The target is a DUF5104 domain-containing protein from an unclassified Treponema, with the sequence: MKKLFYVVVYGMILFTEGWGWPLIFQDMKHIEKKKAEALLLAIKNKDKISFKKHFIPHIEHFSSHYDEDVDHLFERFQIQTYEVIDVMVYESALYQDGEGIVQWNVSMLIATDIGELRLMFVDVRKDYRHKENVGIRGLFLLEERKADEIDFDDFDLSTLPYGVYVESIK

The starting design is a 68-residue minibinder: GITIITKRLSVENRKGNKYDYLRIIIIIEDDDGNITTITIIIEVITIVDDDGNVTVTIDVDITIEKRQ

This is the structural model for those sequences.
């Protein structure tokens, strides 16, 4: 029963979202691409309030320099045009006895008027223990050429610390 | 109790080439200590060639393991 239930549930999800498995996988990419575009629009418009609304509540409790780091990000990246051109979204989730966290780890190549940028962030989608704990918990923005120079052989985006990081994780 | 572990990966480049991966591991332990593990792996690869032709490859693997 339970094993058939999971096969049926995933089949129904794929069916209800249209024909084909790519539609299900595109939901993560579609959702996070729209979020990235909202973040980039906020950066373009110098709208720190709209930018910060995408983060988990009380993020300053986990990242003491959060406000200063957002200020730094807006000063460093003054963009006018942007296009998301490469998208990677990775989910790893553990559910045990009705508890757990679902997070999406996002990496995107952004073409801008100031060059190619790498936008990375960890987006908490659901926290069964603390239901209000939804949103971005960590975000990293840097020039793409610097991302290539960093040896990330074992870099695990899911371990990105809380807060906002510009050019480096200190 | 029931434990569910998922791994999903979605990649798309500008050309429209896509890689979508889903692994779901469901671990069920009953009151007698019997463990049933269900693993579902779905892989979808989309390739766009230079002429604009699209090829989609889908692979699905379901494994059920029981042990005491």
């Amino acid at each position: 029963m339970k094993k058939l239930f999971y096969v049926v549930v995933y089949g129904m999800i794929l069916f209800t979202e249209g024909w084909g498995w790519p539609l299900i996988f595109q939901d993560m990419k579609h959702i996070e691409k729209k979020k990235a575009e909202a973040l980039l629009l906020a950066i373009k418009n110098k709208d720190k309030i709209s930018f910060k609304k995408h983060f988990i509540p009380h993020i300053e409790h986990f990242s003491s320099h959060y406000d200063e780091d957002v200020d730094h990000l807006f000063e460093r990246f003054q963009i006018q045009t942007y296009e998301v051109i490469d998208v990677m979204v990775y989910e790893s989730a553990l559910y045990q006895d009705g508890e757990g966290i679902v997070q999406w780890n996002v990496s995107m190549l952004i073409a801008t008027d100031i060059g190619e940028l790498r936008l990375m962030f960890v987006d908490v989608r659901k926290d069964y223990r603390h239901k209000e704990n939804v949103g971005i918990r960590g975000l990293f923005l840097l020039e793409e050429r610097k991302a290539d120079e960093i040896d990330f052989d074992d870099f695990d985006l899911s371990t990105l610390p809380y807060g906002v990081y510009v050019e480096s994780i200190k | 109790g029931i434990t569910i572990i998922t791994k999903r990966l979605s990649v798309e480049n500008r050309k429209g080439n896509k890689y979508d991966y889903l692994r779901i591991i469901i671990i069920i332990e009953d009151d007698d200590g019997n463990i049933t593990t269900i693993t579902i792996i779905i892989e979808v690869i989309t390739i766009v060639d230079d002429d604009g032709n699209v090829t989609v490859t889908i692979d699905v693997d379901i494994t059920i393991e029981k042990r005491q």

The site is a strand of the target, running roughly from I85 to Y95, and a neighbouring helix bearing I24, F25, M28 and K29. The binder's first strand pairs with the target strand through backbone hydrogen bonds from I4, T6, R8, S10 and E12, continued by R14 in the following loop. On one face of this shared sheet, binder L9 and V11 cover the patch formed by target M88 and Y90. On the other, binder R8 and D20 form salt bridges with target E91 and K29, respectively. All structures and outcomes here come from computation rather than experiment. Each round mutates the best design so far and is judged against it.

Round 1 introduces K7F, D20S and I38V, and predicted affinity decreases. Binder K7 had rested against target Y90 and binder D20 had paired with target K29, while position 38 made no lasting contact. The variant cannot be placed reliably on the target. Loss of the salt bridge is a plausible cause, but the three effects cannot be separated.

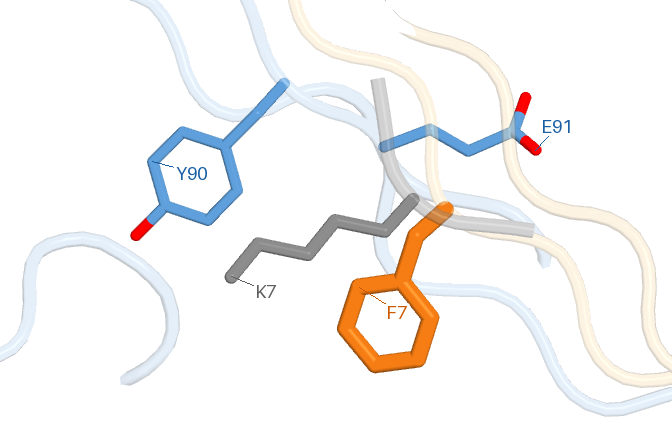
Binder mutation K7F beside target Y90 and E91, with the old side chain in gray, the new one in orange and target residues in blue. Each close-up shows one of several predicted models, with close polar atoms joined by dashes; a bond that most other predictions lack is treated as absent in the text.

In round 2, D20M and I58F send computed binding sharply down. Methionine cannot replace the charge that binder D20 offers target K29, and a bulky phenylalanine at position 58, away from the interface, might disturb the binder's fold. No dependable binding geometry emerges, but both rounds cast suspicion on removing the aspartate.

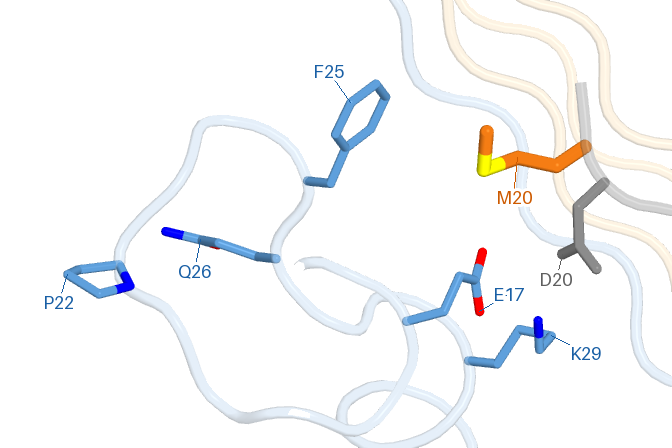
D20M with target E17, P22, F25, Q26 and K29.

Round 3 combines T6I, K18S and T57P, leaving predicted affinity about the same. Binder residue 6 keeps its backbone bond to target A93 and trades a hydrogen bond with target E91 for packing against Y95, perhaps an even exchange. The new serine only grazes target K29, and the proline has no steady partner. These mutations are not kept.

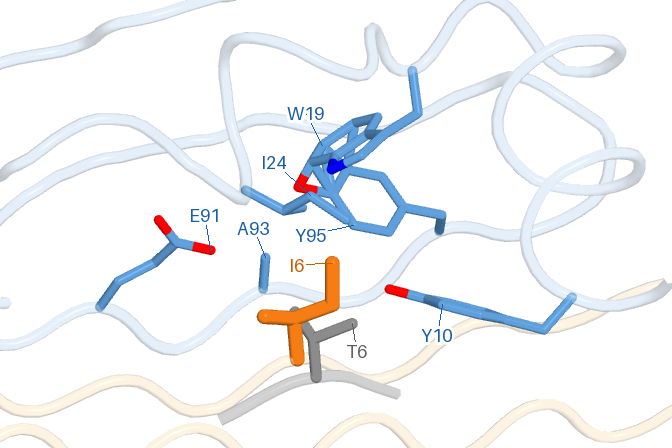
T6I among target residues including E91, A93 and Y95.

With I4M and R14Y in round 4, computed binding is essentially unchanged. Methionine reproduces the isoleucine's backbone bond and packing with target Y95. Tyrosine likewise preserves the arginine's hydrogen bonds to target I85 and D86 and still lies against I85, suggesting that this role needs no positive charge. The starting design is retained.

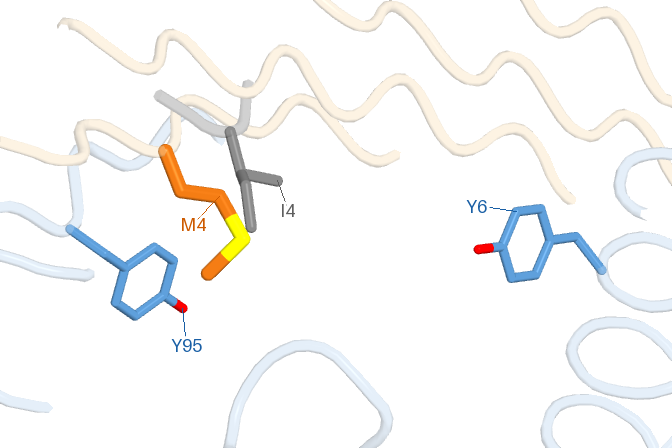
I4M next to target Y6 and Y95.

The pairing of I5S and I24V in round 5 is predicted to stabilize the complex. Binder I5 had leaned on target L94, whereas the smaller serine merely brushes A93 and L94. Binder position 24, on the second strand, has no steady target contact in either form. The contacts do not explain the gain, and both mutations are carried forward.

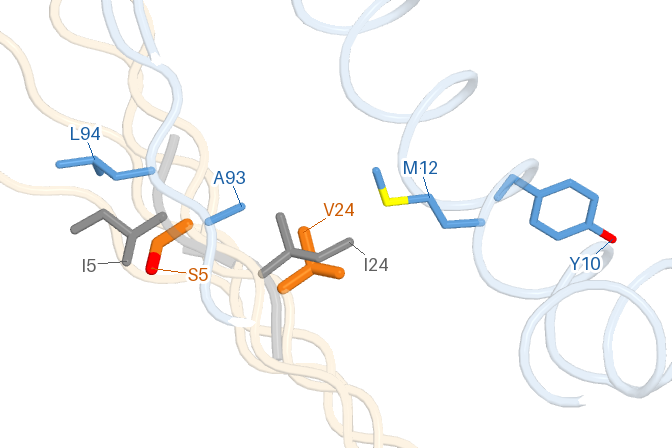
I5S and I24V with target Y10, M12, A93 and L94.

Round 6 makes L9I, S10G and V44L, and computed binding goes down. Binder L9 had spanned target M88 and Y90, but isoleucine, which branches closer to the backbone, reaches only Y90. Glycine keeps the backbone bond to target V89 while losing the serine's hydrogen bond and packing with K29. Although binder L44 finds target W21, the binder shifts, its I2 loses a backbone bond to target D97, and its I4 no longer rests on target Y95. Weaker anchoring at the middle of the strand may loosen its end.

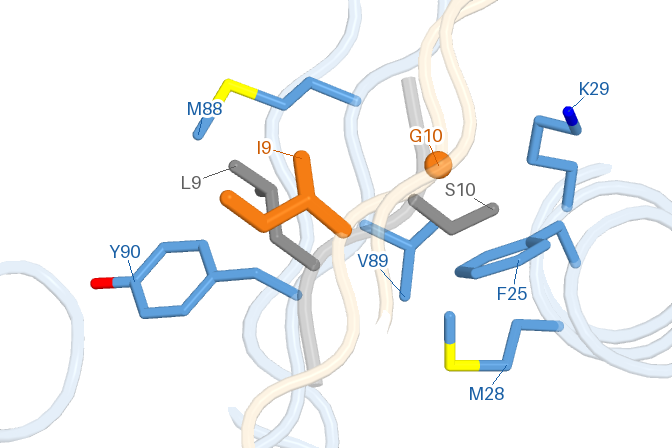
S10G and L9I near target K29, M88, V89 and Y90.

Under L9Y, S10D and R14E in round 7, predicted affinity decreases steeply. The replaced residues had engaged target M88, Y90, K29 and I85, and the variant has no trustworthy placement. Tyrosine may be too large for the leucine's place, and glutamate may be repelled by target E83 and D86, but neither idea is tested alone.

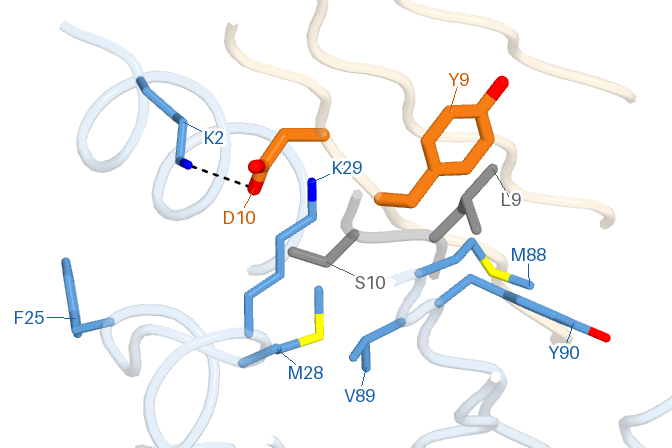
S10D and L9Y with target residues including F25, K29, M88 and Y90.

Round 8 tests K18A alone, and predicted affinity increases. Neither side chain holds a steady contact with the target. Elsewhere, binder I2 gains packing against target E17, while binder R8 loses its salt bridge to target E91 and binder S10 its hydrogen bond to target K29. Removing a positive charge near K29 may relieve repulsion, though this is only an inference. The alanine is kept.

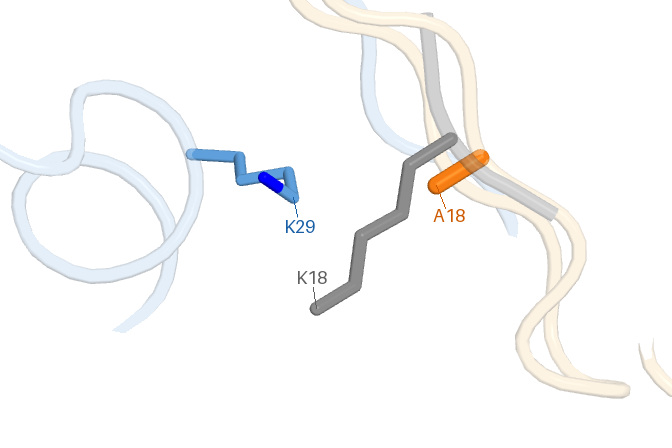
K18A and target K29.

In round 9, V24E makes computed binding go up. Like the valine before it, the glutamate has no lasting target partner. Target E91 regains its salt bridge with binder R8 and loses its hydrogen bond with binder T6. The benefit therefore seems indirect, possibly acting through the binder's charge or conformation. Binder E24 joins the best design so far.

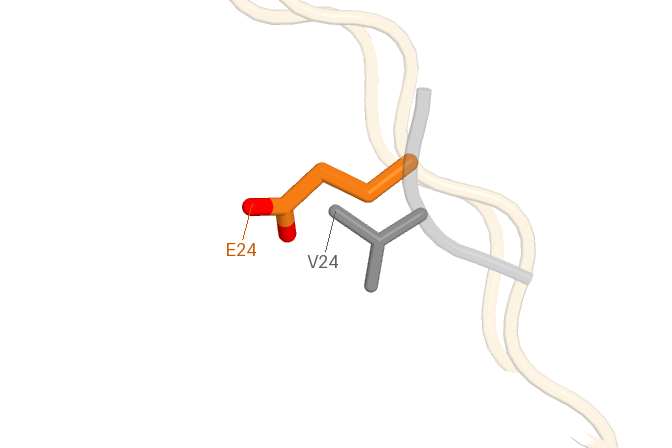
V24E, with no target residue close enough to be drawn.

Round 10 introduces K7N, and predicted affinity holds level. The lysine had only skimmed target Y90, E91 and S92, whereas the shorter asparagine forms a hydrogen bond with Y90. Such a bond may gain little over those both groups can make with water, and the variant is set aside.

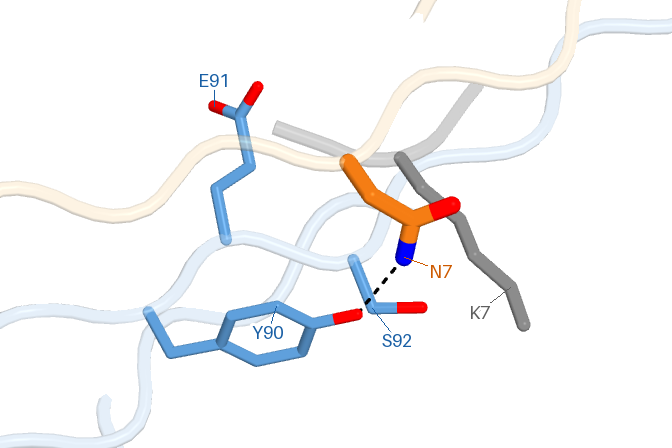
K7N beside target Y90, E91 and S92.

G16K, in round 11, is predicted to destabilize the complex severely. Binder G16 has no steady target contact, yet replacing it leaves no credible bound arrangement. It sits where the second strand emerges from the loop carrying binder R14. Glycine can adopt backbone angles that strain other residues, so it may be needed to shape this turn.

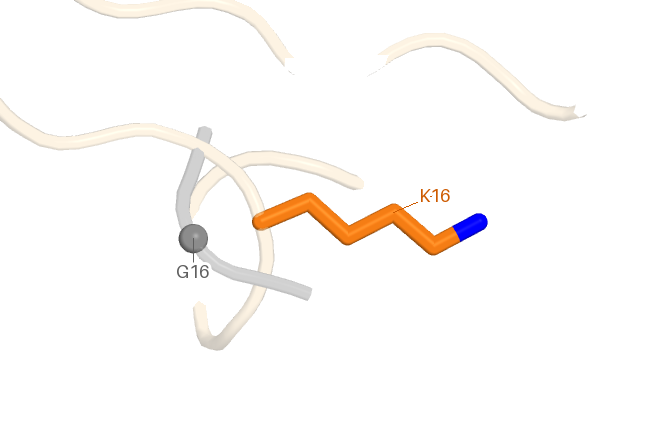
G16K laid onto the earlier design's pose, with no target residue near enough to be drawn.

Round 12 brings together S5Y, V11A and I26G, and predicted affinity decreases. Tyrosine settles against target L94, alanine still meets target M88, and binder S10 and R14 gain contacts with target K29 and E83, respectively. These contacts do not account for the decline. Alanine may cover M88 less fully than valine, or glycine at position 26 may weaken the binder's second strand.

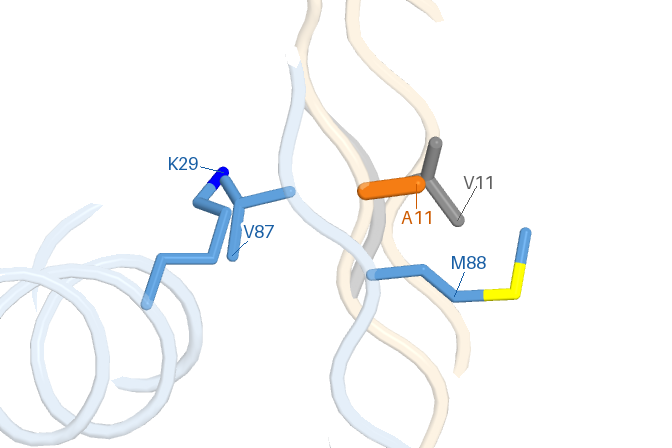
V11A with target K29, V87 and M88.

After R14T in round 13, computed binding goes down markedly. The arginine had formed a salt bridge with target E83, paired with the backbone of I85 and lain against that residue. Threonine makes only a hydrogen bond to the I85 backbone. The binder shifts, and new contacts from its K7 to target S92 and its S10 to target K29 do not compensate. Since tyrosine was tolerated here, the shortfall is more likely one of reach than of charge.

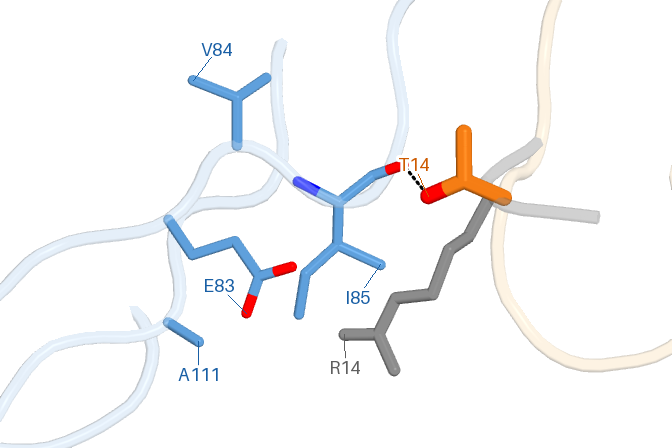
R14T near target E83, V84, I85 and A111.

Round 14 tests L22M, with no appreciable change in predicted affinity. Neither residue makes a persistent target contact from this position on the binder's second strand, and the two are similar in size and hydrophobicity. Leucine stays.

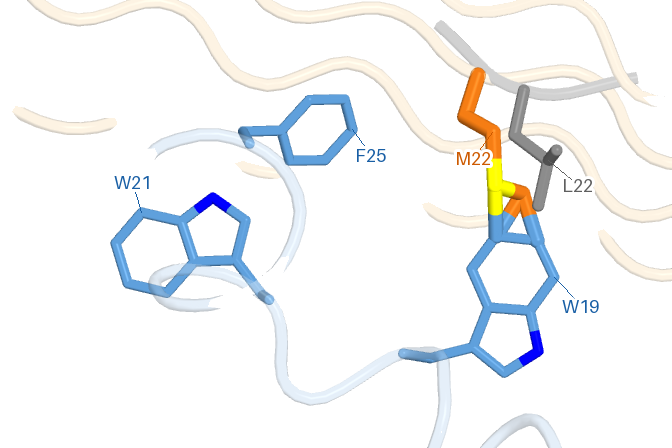
L22M with target W19, W21 and F25.

In round 15, S5I and G16K are predicted to destabilize the complex greatly. Binder S5 had made only glancing contact with target A93 and L94, and the variant's placement is too uncertain to assign new contacts. G16K is the likely cause, since it has a similar effect alone.

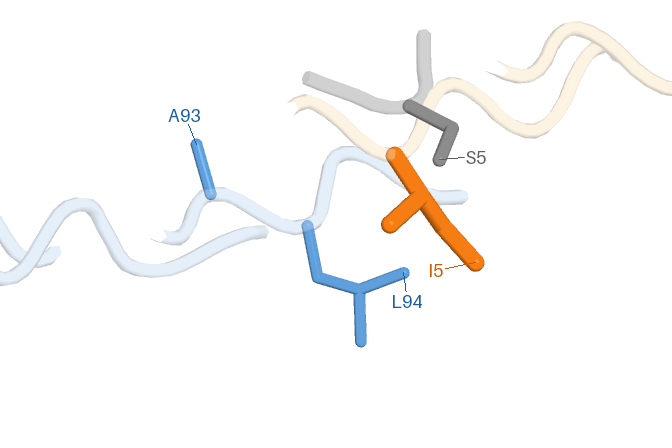
S5I beside target A93 and L94.

Round 16 combines S5I, K7N and I58V, and computed binding goes up. The asparagine both hydrogen-bonds to target Y90 and sits against it, where lysine had made only slight contact. The restored isoleucine just brushes target A93 and L94, and binder position 58 remains off the interface. Elsewhere, binder E12 gains a salt bridge with target K29. Because K7N alone was neutral, the gain appears to need at least one of its companions. All three are carried forward.

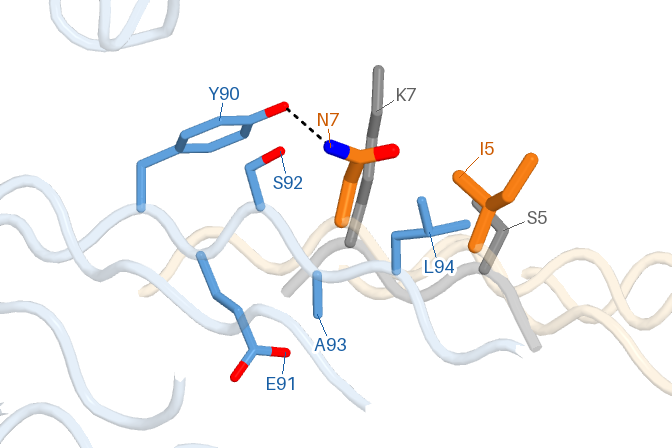
K7N and S5I along target Y90, E91, S92, A93 and L94.

With T3A in round 17, predicted affinity decreases. The threonine had lightly touched target L94, Y95 and Q96, while alanine rests against Q96. Binder R8 gains a hydrogen bond to the backbone of target Q26, but binder D20 loses its packing against target F25. Threonine favors strand structure more than alanine does, so it may better support this end of the pairing.

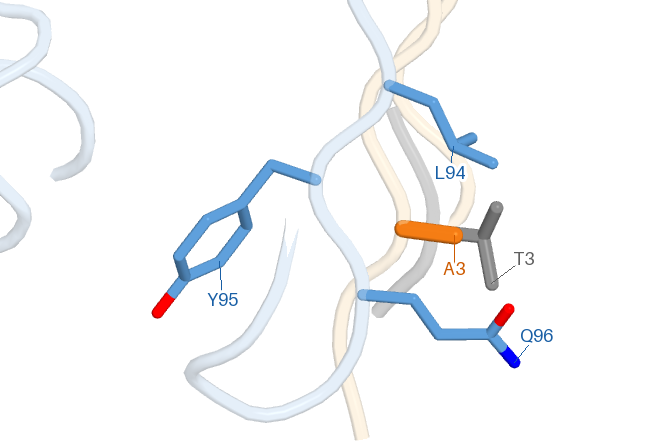
T3A next to target L94, Y95 and Q96.

Round 18 makes R14K and A18L, and computed binding stays about where it was. Lysine gives up the salt bridge with target E83, but keeps the backbone bond and packing with I85 and adds a backbone hydrogen bond to D86, again suggesting that length matters here. Leucine only grazes target Q26 and K29, and binder S10 regains its hydrogen bond to the latter. Neither mutation is adopted.

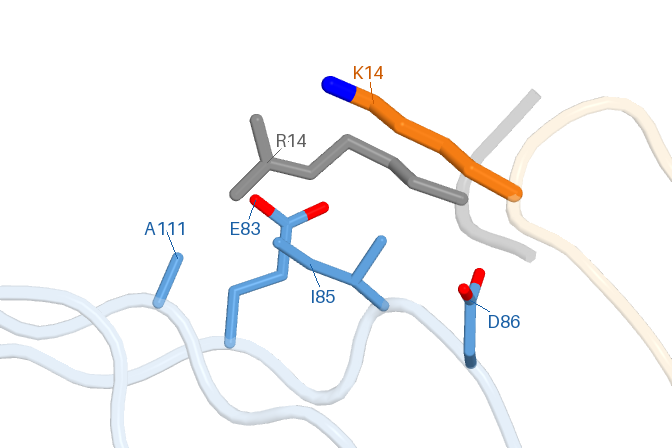
R14K with target E83, I85, D86 and A111.

The best design overall is that of round 16, with a confidently modelled interface and a predicted affinity far above that of the start. It carries K7N, K18A, I24E and I58V, position 5 having returned to isoleucine. Its sequence is: GITIITNRLSVENRKGNAYDYLREIIIIEDDDGNITTITIIIEVITIVDDDGNVTVTVDVDITIEKRQ

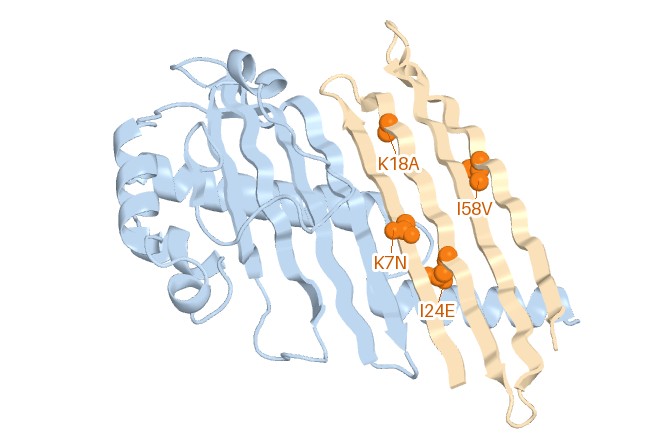
The whole final complex, with the target in pale blue, the binder in pale orange and side chains that differ from the start as orange spheres.

Against this target, the predictions favor a binder that extends the target's sheet, with the even positions from 2 to 14 making backbone bonds along target D97 to I85. On one face, they favor hydrophobic side chains such as binder L9 and V11 over target M88 and Y90, and accommodate an asparagine at position 7 beside Y90. On the other, binder R8 links target E91 to the helix, binder S10 and the acidic E12 and D20 engage target K29, and binder L22 and I42 help cover target F25. Binder position 14 appears to need a side chain long enough to lie against target I85, with arginine, lysine and tyrosine all serving.

Outside the main contacts, the predictions prefer a binder with threonine at 3, glycine at 16, alanine over lysine at 18 and glutamate over valine at 24. They argue most clearly against lysine at 16 and threonine at 14. With less certainty, because those mutations came in groups, they also argue against removing the acid at 20 or altering positions 9 to 11.